Substitutions in an antibody Fv modelled against an HMA domain-containing protein

Target, an HMA domain-containing protein (possibly a single domain of it): MTKKLTFKTNIKCNGCIATVTPFFQKNESIKKWSVDLESPDRVLTVELEGGKASEVENLIKEAGYVSEPIG

Starting Fv: VH: QVQLVQSGAEVKKPGSSVKVSCKASGYTFTDSSISWVRQAPGQGLEYLGIISILVDSTNYNEKFKGRVTITADKSTSTAYMELSSLRSEDTAVYYCARGYLVGADDDESGNVWGQGTMVTVSS VL: DVVMTQSPLSLPVTLGQPASISCRSSQSLVDSEGNTLLYWFQQRPGQSPRRLIYELSNRDSGVPDRFSGSGSGTDFTLKISRVEAEDVGVYYCMQFLQIPRTFGQGTKLEIK

Predicted complex (target, then binder):
């Protein structure tokens, strides 16, 4: 079933989005994602079908960014 | 069709408070922040503050600290800005604006502003 | 607070001619990753502001390609290559590096 996960991140910009996009696109479990670039916390929302939150955190790290799960 | 609809114009006396609402539709309310900006007649834009809806975290322009309170009601998808101890200098149009979402689906992307709420403070 | 200074404050332009608006910040708007957090907004008469340019030079969705942004860490320019009647309004730069977000004074673009 689909889970909704949220993260504080340092993803600040459209160039940053372009960098993370291929990492998210390669993961079959990620069905939808968005980043609020104007939030001070740069909140990333991810909808997963299968898979784990740690996999999303690893993808963010591999893309060169930092994440902290919310909630 | 992301939309922010604000409450109607208000006329207030000095020393009172005003609470302006901003109802969001067309996107998932908790995915984005809401900021508040005002514009005095014939003047430029002035930032008041922002709320990150999901985490219920606020950050205010220190100029207004102690007088401005920004809140949100997730059940009605509505943000609020309350300004207390009103002065004639607070006469302005007050805008809410949704933060810039970027993601896999473009349908919800972009920066969106409410229509503005005129608040007039006069004796 | 970061002070944003625009020039000119009033800009009469002939239809079809280019327009150029300058904005200066009191400190660099470049973040630790090399992004320049400078935004441009347009406010048409009687309307809410609308974002035109984000992060120095990127046009927002639906913004015509006649609008372009450029600059350095403290000096920025918004250009309109060919002014159209719909471009009448006030243009604001805004820094997005620090809270509070701060705006320039605005540049009123008019057709003469």
């Amino acid at each position: 079933m689909t889970k909704k996960l949220t993260f504080k991140t340092n993803i600040k910009c459209n160039g940053c989005i372009a960098t993370v996009t291929p990492f998210f696109q390669k993961n079959e479990s990620i069905k939808k994602w968005s980043v609020d670039l104007e939030s001070p916390d740069r909140v990333l929302t991810v909808e997963l079908e299968g898979g784990k939150a740690s996999e999303v955190e690893n993808l963010i790290k591999e893309a060169g960014y930092v994440s902290e799960p919310i909630g | 069709q992301v939309q922010l609809v604000q409450s109607g114009a208000e006329v207030k006396k000095p020393g009172s408070s005003v609470k302006v609402s901003c109802k969001a539709s067309g996107y998932t309310f908790t995915d984005s922040s809401i900021s508040w900006v005002r514009q005095a007649p014939g003047q430029g834009l002035e930032y008041l503050g922002i709320i990150s809806i999901l985490v219920d975290s606020t950050n205010y322009n220190e100029k207004f600290k102690g007088r401005v309170t920004i809140t949100a009601d997730k059940s009605t998808s509505t943000a609020y800005m309350e300004l207390s101890s009103l002065r004639s200098e607070d006469t302005a149009v007050y805008y809410c604006a949704r933060g810039y979402l970027v993601g896999a689906d473009d349908d919800e992307s972009g920066n969106v502003w409410g229509q503005g709420t005129m608040v007039t403070v006069s004796s | 607070d970061v002070v944003m200074t625009q020039s000119p404050l009033s800009l009469p332009v002939t239809l079809g001619q280019p327009a150029s608006i300058s904005c200066r910040s009191s400190q660099s708007l470049v973040d630790s990753e090399g992004n320049t957090l400078l935004y441009w907004f347009q406010q048409r008469p009687g309307q809410s502001p609308r974002r035109l340019i984000y992060e120095l030079s990127n046009r927002d969705s639906g913004v015509p390609d006649r609008f372009s942004g450029s600059g350095s860490g403290t000096d920025f320019t918004l250009k309109i290559s060919r002014v159209e009647a719909e471009d009448v309004g006030v243009y604001y730069c805004m820094q997005f590096l620090q809270i509070p977000r701060t705006f320039g004074q605005g540049t009123k673009l008019e057709i003469k």

The site centres on the target strand K32 to D36 and the following loop, L37 to R42. CDR-H3 pairs with the backbone of target W33, V35 and L37, while CDR-H1 and CDR-H2 reach target D36, E38, S39 and the nearby K4, T6, T45 and I70. VL meets target C13, N14, L37 and E38.

Binder residues carry the prefix VH or VL, and all others belong to the target. Numbering is sequential along each chain and follows no antibody scheme. Each mutant is made from and compared with the parent, the best design up to that point. All structures and shifts in binding come from computation, not experiment.

(1) VH D31->H leaves the modelled interaction about as strong as before. In CDR-H1, the aspartate forms a salt bridge with target K4 and rests against T45. Histidine keeps only the T45 contact, while VL E33 comes to lie against target Y65. The salt bridge seems either dispensable or offset by the new contact. The starting design remains the parent.

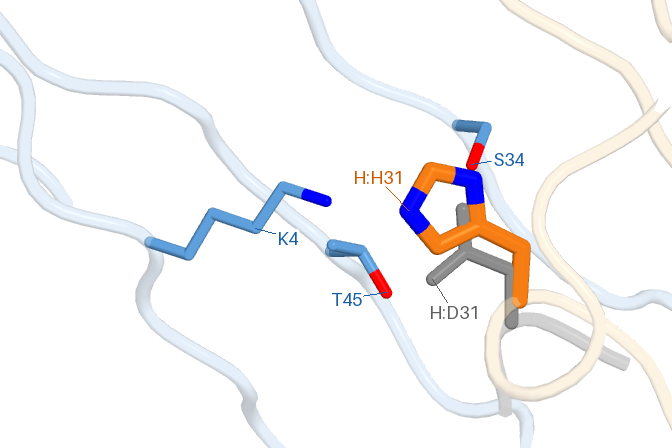
VH D31->H with target K4, S34 and T45, showing the old side chain in gray, the new one in orange and target residues in blue. The close-ups each come from a single predicted structure, whose polar contacts are dashed; a bond that most other predictions lack is treated as absent in the text.

(2) With VH Y100->H, the modelled interaction gets stronger. Both rings at this CDR-H3 position lie against target L37 and E38, and both residues pair with the L37 backbone. Histidine adds a hydrogen bond from its own backbone to E38, and VL R101 gains a salt bridge with the same glutamate. The smaller ring may let polar partners settle around that carboxylate. This mutant becomes the parent.

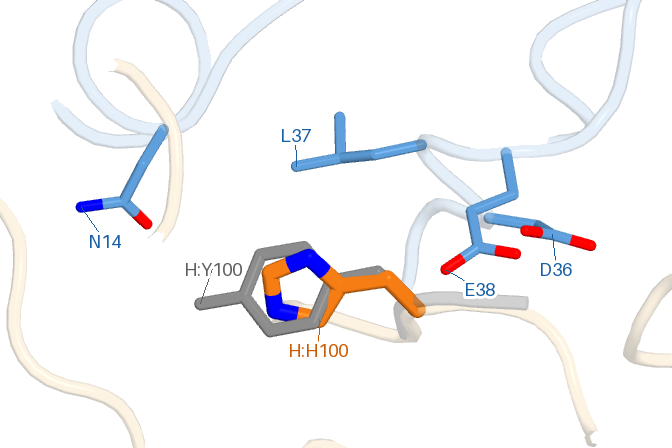
VH Y100->H with target N14, D36, L37 and E38.

(3) VH S52->N + VH L54->I makes the modelled interaction much weaker. In the parent's CDR-H2, the serine grazes target S39, P40 and D41, and the leucine lies against T6 and I70. The mutant cannot be placed reliably, so its contacts are unknown. A larger amide or a beta-branched side chain could crowd this surface, but the two effects cannot be separated.

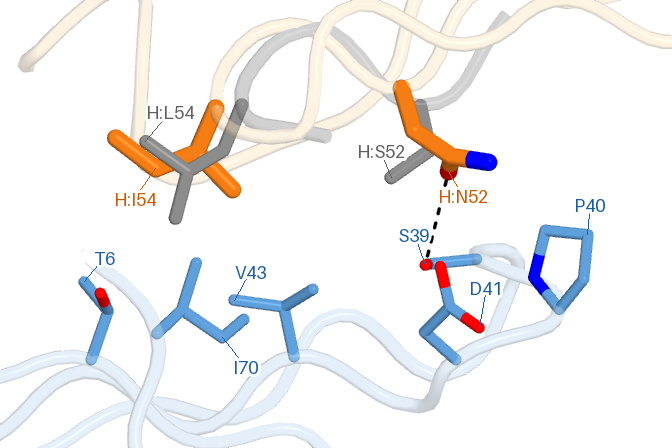
VH S52->N + VH L54->I with target T6, S39, P40, D41, V43 and I70.

(4) For VH S33->R + VH V55->Y, the modelled interaction is far weaker. The CDR-H1 serine hydrogen-bonds to target D36 through both backbone and side chain, while the CDR-H2 valine only brushes K8, D41 and I70. No dependable complex emerges. Arginine complements D36 in charge but may be too long to replace a close hydroxyl, and the bulky tyrosine could equally be responsible.

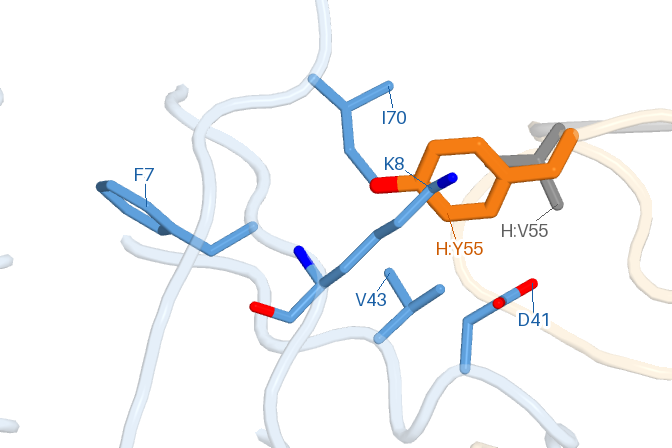
VH V55->Y, overlaid on the parent's pose, with target F7, K8, D41, V43 and I70.

(5) VH G99->K + VL R101->Y sharply weakens the modelled interaction. The CDR-H3 glycine sits just within reach of target D36 and E38, and the CDR-L3 arginine forms a salt bridge with E38. The mutant's binding geometry is uncertain. It adds a long side chain where there was none and removes an established charge partner, either of which could be costly.

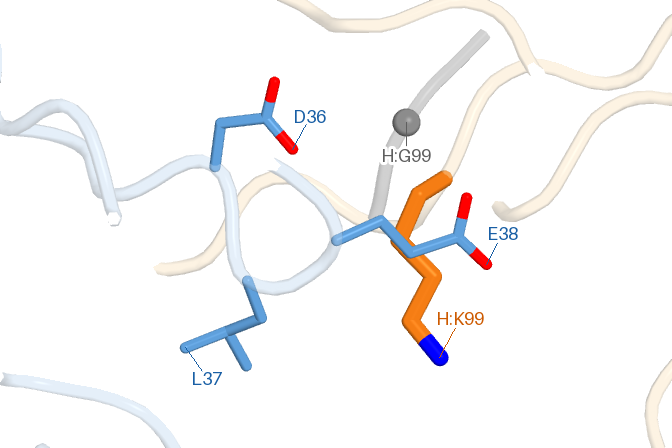
VH G99->K with target D36, L37 and E38.

(6) VH A104->S strengthens the modelled interaction. The CDR-H3 alanine lies against target W33 and pairs with it backbone to backbone. Serine preserves this and adds a side-chain hydrogen bond to the W33 backbone, so a small hydroxyl appears well suited to the strand's exposed edge. Elsewhere, VH S57 gains a hydrogen bond to target D41. The substitution is carried forward.

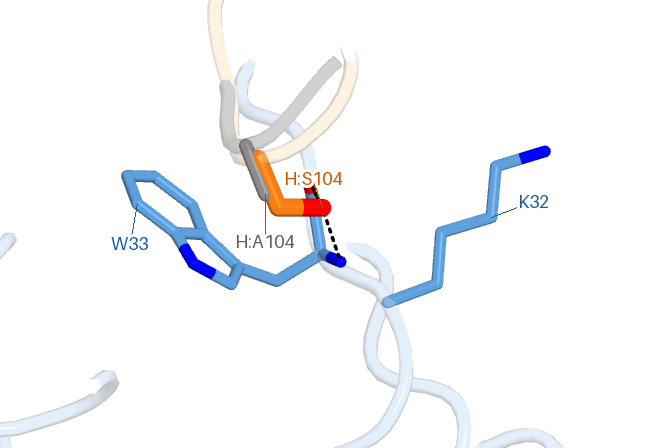
VH A104->S with target K32 and W33.

(7) With VH G99->V + VL R101->K, the modelled interaction gets weaker. Valine makes fuller contact with target E38 than glycine does, and lysine retains the salt bridge to it. However, VH H100 loses its backbone pairing with target L37 and its packing against E38, and VL E55 no longer rests on target C13. Despite a new hydrogen bond from VL E33 to target Y65, the fit seems disturbed, though neither substitution can be singled out.

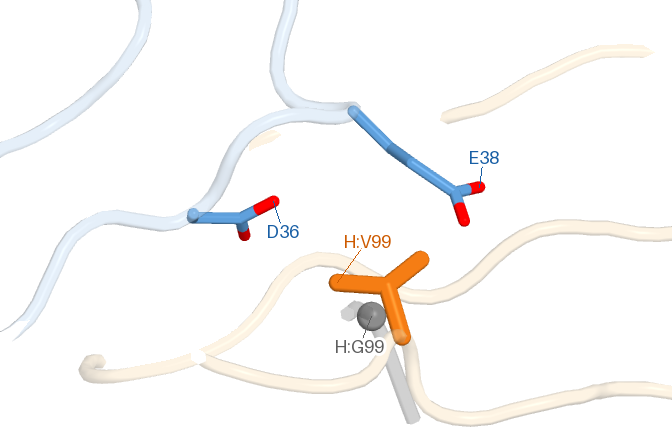
VH G99->V with target D36 and E38.

(8) VH G99->K alone gives a much weaker modelled interaction. The glycine's proximity to target D36 and E38 might seem to invite a positive charge, yet the lysine mutant has no reliable placement. This substitution is thus sufficient for a loss like that of mutant 5. The position probably lacks room for a long side chain or needs glycine's backbone flexibility.

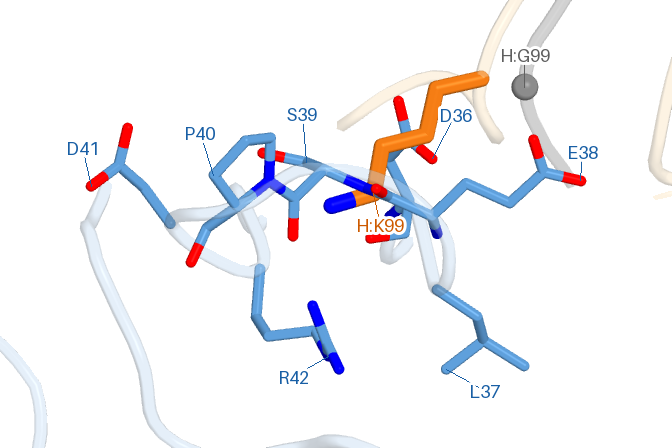
VH G99->K, overlaid on the parent's pose, with target residues D36 to R42.

(9) On the reversion VH H100->Y, the modelled interaction weakens. Tyrosine keeps the contacts with target L37 and both packs and hydrogen-bonds with N14, but it no longer lies against E38. VH S35 gains a hydrogen bond to target E38, while the contacts of VH S57 with D41 and VH D105 with K32 disappear. As in mutant 2, histidine is preferred, plausibly because it fits better beside E38.

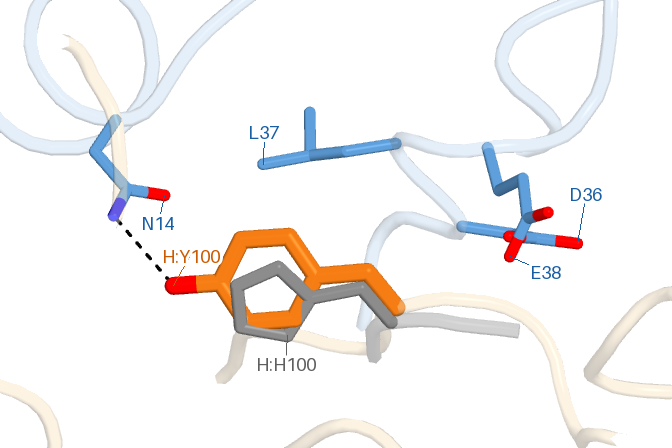
VH H100->Y with target N14, D36, L37 and E38.

(10) VH G103->Y weakens the modelled interaction. The glycine only skims target W33 and S34, whereas tyrosine lies against K32 and S34, and VH S33 gains contact with target S39. These added contacts do not explain the loss. Glycine may help this stretch of CDR-H3 adopt the shape needed to follow the target strand.

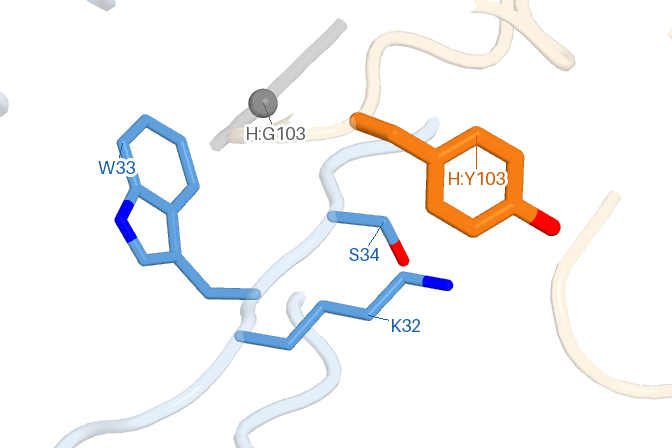
VH G103->Y with target K32, W33 and S34.

(11) After VL F96->K, the modelled interaction is weaker. The CDR-L3 phenylalanine rests against target E38, and lysine keeps that contact while adding a salt bridge. Since VL R101 already pairs with E38, another cation may not repay the cost of shedding water and replacing a rigid aromatic surface.

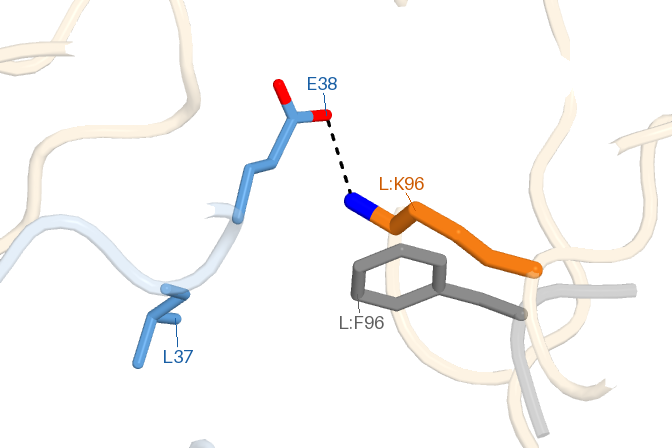
VL F96->K with target L37 and E38.

(12) VH S52->V yields a weaker modelled interaction. Serine lightly touches target S39, P40, D41 and V43. Valine sits more firmly against S39, but the hydrogen bond between VH S57 and target D41 is lost. A branched, nonpolar group may fit this largely polar loop less well than a small hydroxyl does.

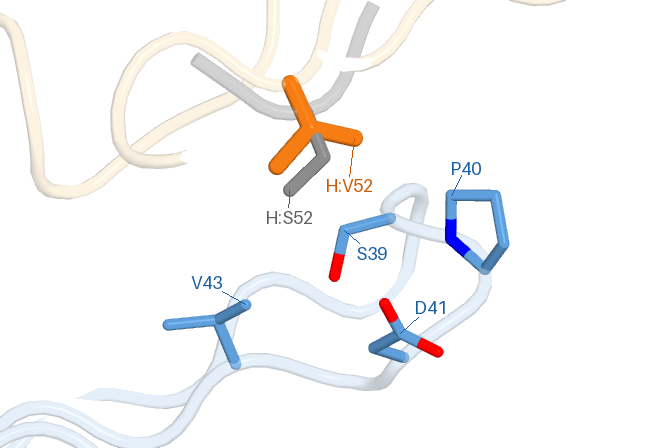
VH S52->V with target S39, P40, D41 and V43.

(13) With VL E55->H, the modelled interaction loses strength. The CDR-L2 glutamate lies against target C13 and N14 and hydrogen-bonds to the N14 backbone. Histidine retains only the C13 contact, and the bond from VH S57 to target D41 also goes. N14 begins a helix, where free backbone NH groups often welcome a carboxylate, which may explain the preference.

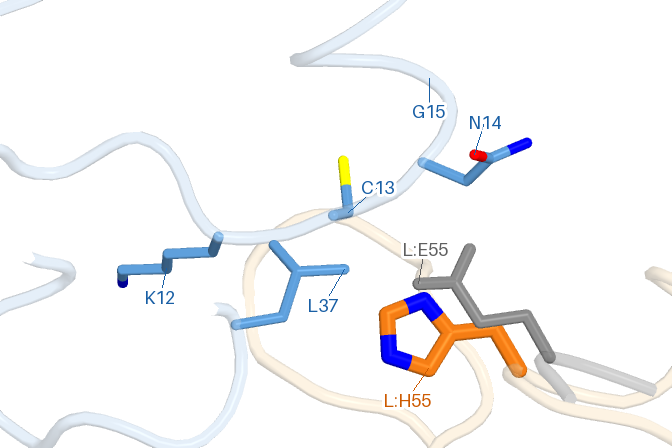
VL E55->H with target K12, C13, N14, G15 and L37.

(14) VL S32->D leaves the modelled interaction essentially unchanged. In CDR-L1, a glancing contact with target K12 becomes a salt bridge. VH S33 also gains contact with target S39, and VL R101 hydrogen-bonds to the E38 backbone. These additions bring no clear benefit, perhaps because water competes for the charged groups. The substitution is not kept.

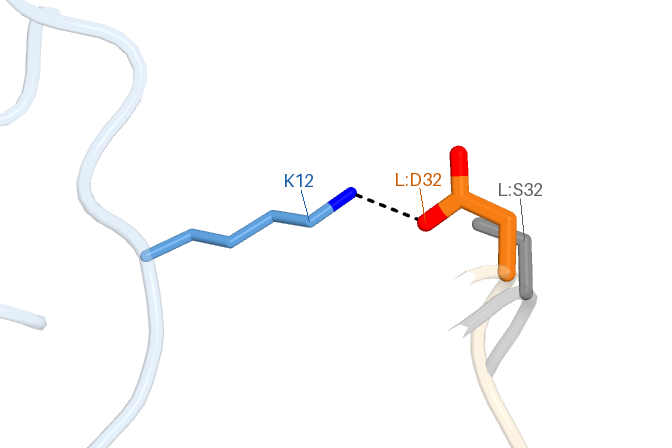
VL S32->D with target K12.

(15) VL F96->V makes the modelled interaction weaker. Phenylalanine reaches target E38, whereas the shorter valine has no lasting contact with the target. Taken with mutant 11, this suggests that neither length nor hydrophobicity alone replaces the broad aromatic ring.

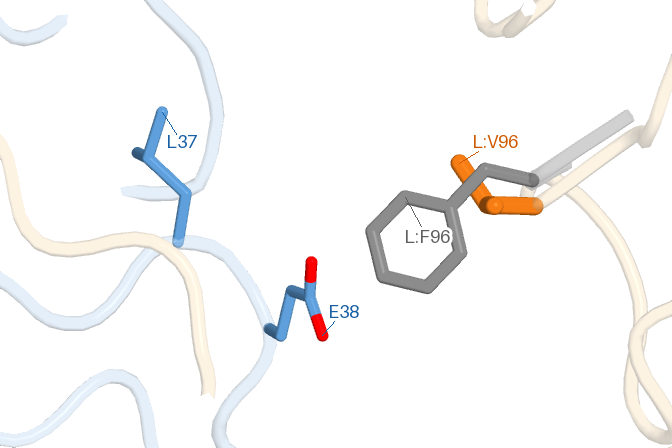
VL F96->V with target L37 and E38.

(16) For VH L54->A + VL L37->F, the modelled interaction gets stronger. In CDR-H2, alanine gives up leucine's packing against target T6 and I70 and only grazes V43 and I70. In CDR-L1, phenylalanine reaches target C13, where leucine had no persistent contact. Elsewhere, VH S33 meets target S39, the VH H100 backbone bonds to D36, and VL D31 forms a salt bridge with K12. The ring may fill a gap while the alanine lets the Fv settle, but neither is tested alone. Both are carried forward.

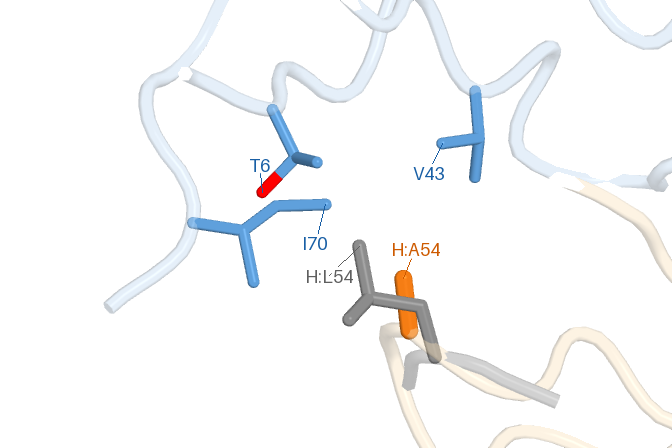
VH L54->A with target T6, V43 and I70.

(17) VL F37->L + VL F96->L weakens the modelled interaction. VL L37 loses the ring's contact with target C13, and VL L96 only brushes target L37 and E38 instead of resting against E38. Both leucines appear to offer too little surface, although their shares of the loss are unknown.

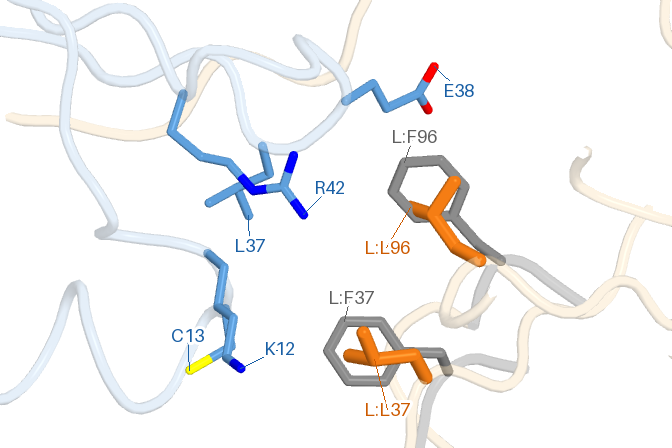
VL F37->L + VL F96->L with target K12, C13, L37, E38 and R42.

(18) With VH G99->R + VL F96->R, the modelled interaction becomes far weaker. The arginines replace a glycine close to target D36 and E38 and a ring lying against E38, and no trustworthy arrangement is found. Crowding and repulsion near VL R101 are plausible causes. The result agrees with mutants 8 and 11, in which lysine is unfavorable at each position separately.

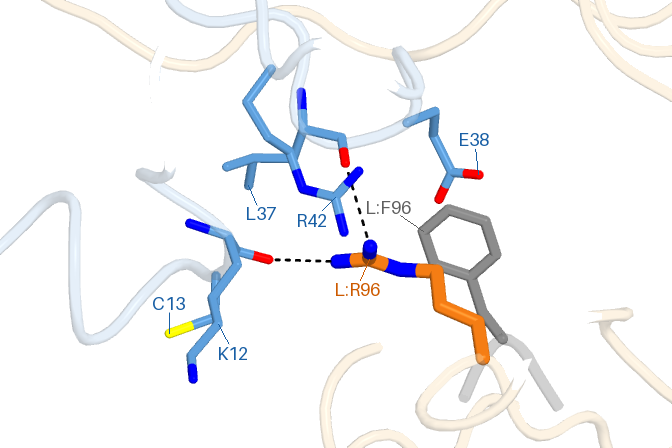
VL F96->R with target K12, C13, L37, E38 and R42.

The best design overall is mutant 16: VH: QVQLVQSGAEVKKPGSSVKVSCKASGYTFTDSSISWVRQAPGQGLEYLGIISIAVDSTNYNEKFKGRVTITADKSTSTAYMELSSLRSEDTAVYYCARGHLVGSDDDESGNVWGQGTMVTVSS VL: DVVMTQSPLSLPVTLGQPASISCRSSQSLVDSEGNTFLYWFQQRPGQSPRRLIYELSNRDSGVPDRFSGSGSGTDFTLKISRVEAEDVGVYYCMQFLQIPRTFGQGTKLEIK

It differs from the start by VH L54->A + VH Y100->H + VH A104->S + VL L37->F. Its modelled interaction is far stronger than that of the starting Fv, and its interface is predicted with confidence.

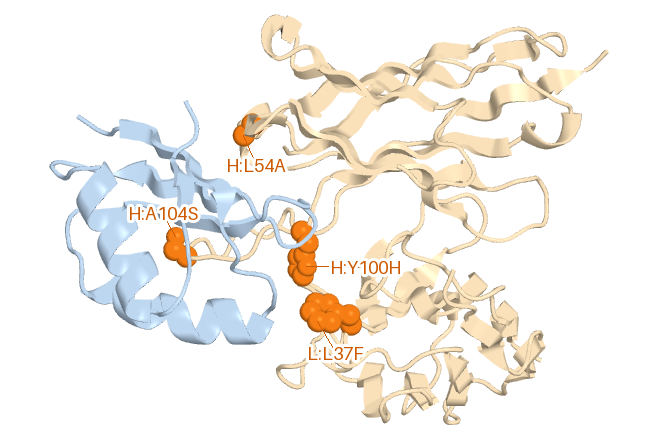
The whole final complex, with the target in pale blue, the binder in pale orange and side chains that differ from the start as orange spheres.

Against this target, the predictions favor a CDR-H3 that pairs with the backbone of W33, V35 and L37 through VH S104, VH V102 and VH H100. Serine at VH 104 adds a hydroxyl bond to the strand, valine at VH 102 covers the nonpolar target I17 and L37, and histidine outperforms tyrosine at VH 100 in both directions of exchange. Glycine is preferred at VH 99 and VH 103 over the larger residues tried.

Around the target's acidic D36 and E38, the favored design uses small polar groups and well-placed charges. VH S32 and VH S33 hydrogen-bond to D36, and VH S52 to the nearby S39. Target E38 forms salt bridges with VL R51 and VL R101 and lies against VH I50 and VL F96, where the aromatic ring is preferred. At target C13 and N14, the predictions favor the carboxylate of VL E55, along with a ring at VL 37, whose benefit is seen only together with alanine at VH 54.

The predictions argue against adding cations at VH 99 or VL 96 merely because the target is acidic there, against shrinking the VL 96 ring, and against a branched, nonpolar residue at VH 52. Removing a salt bridge to target K4 or adding one to K12 changes little, so predicted binding appears to depend more on backbone pairing and close fit than on extra charge pairs.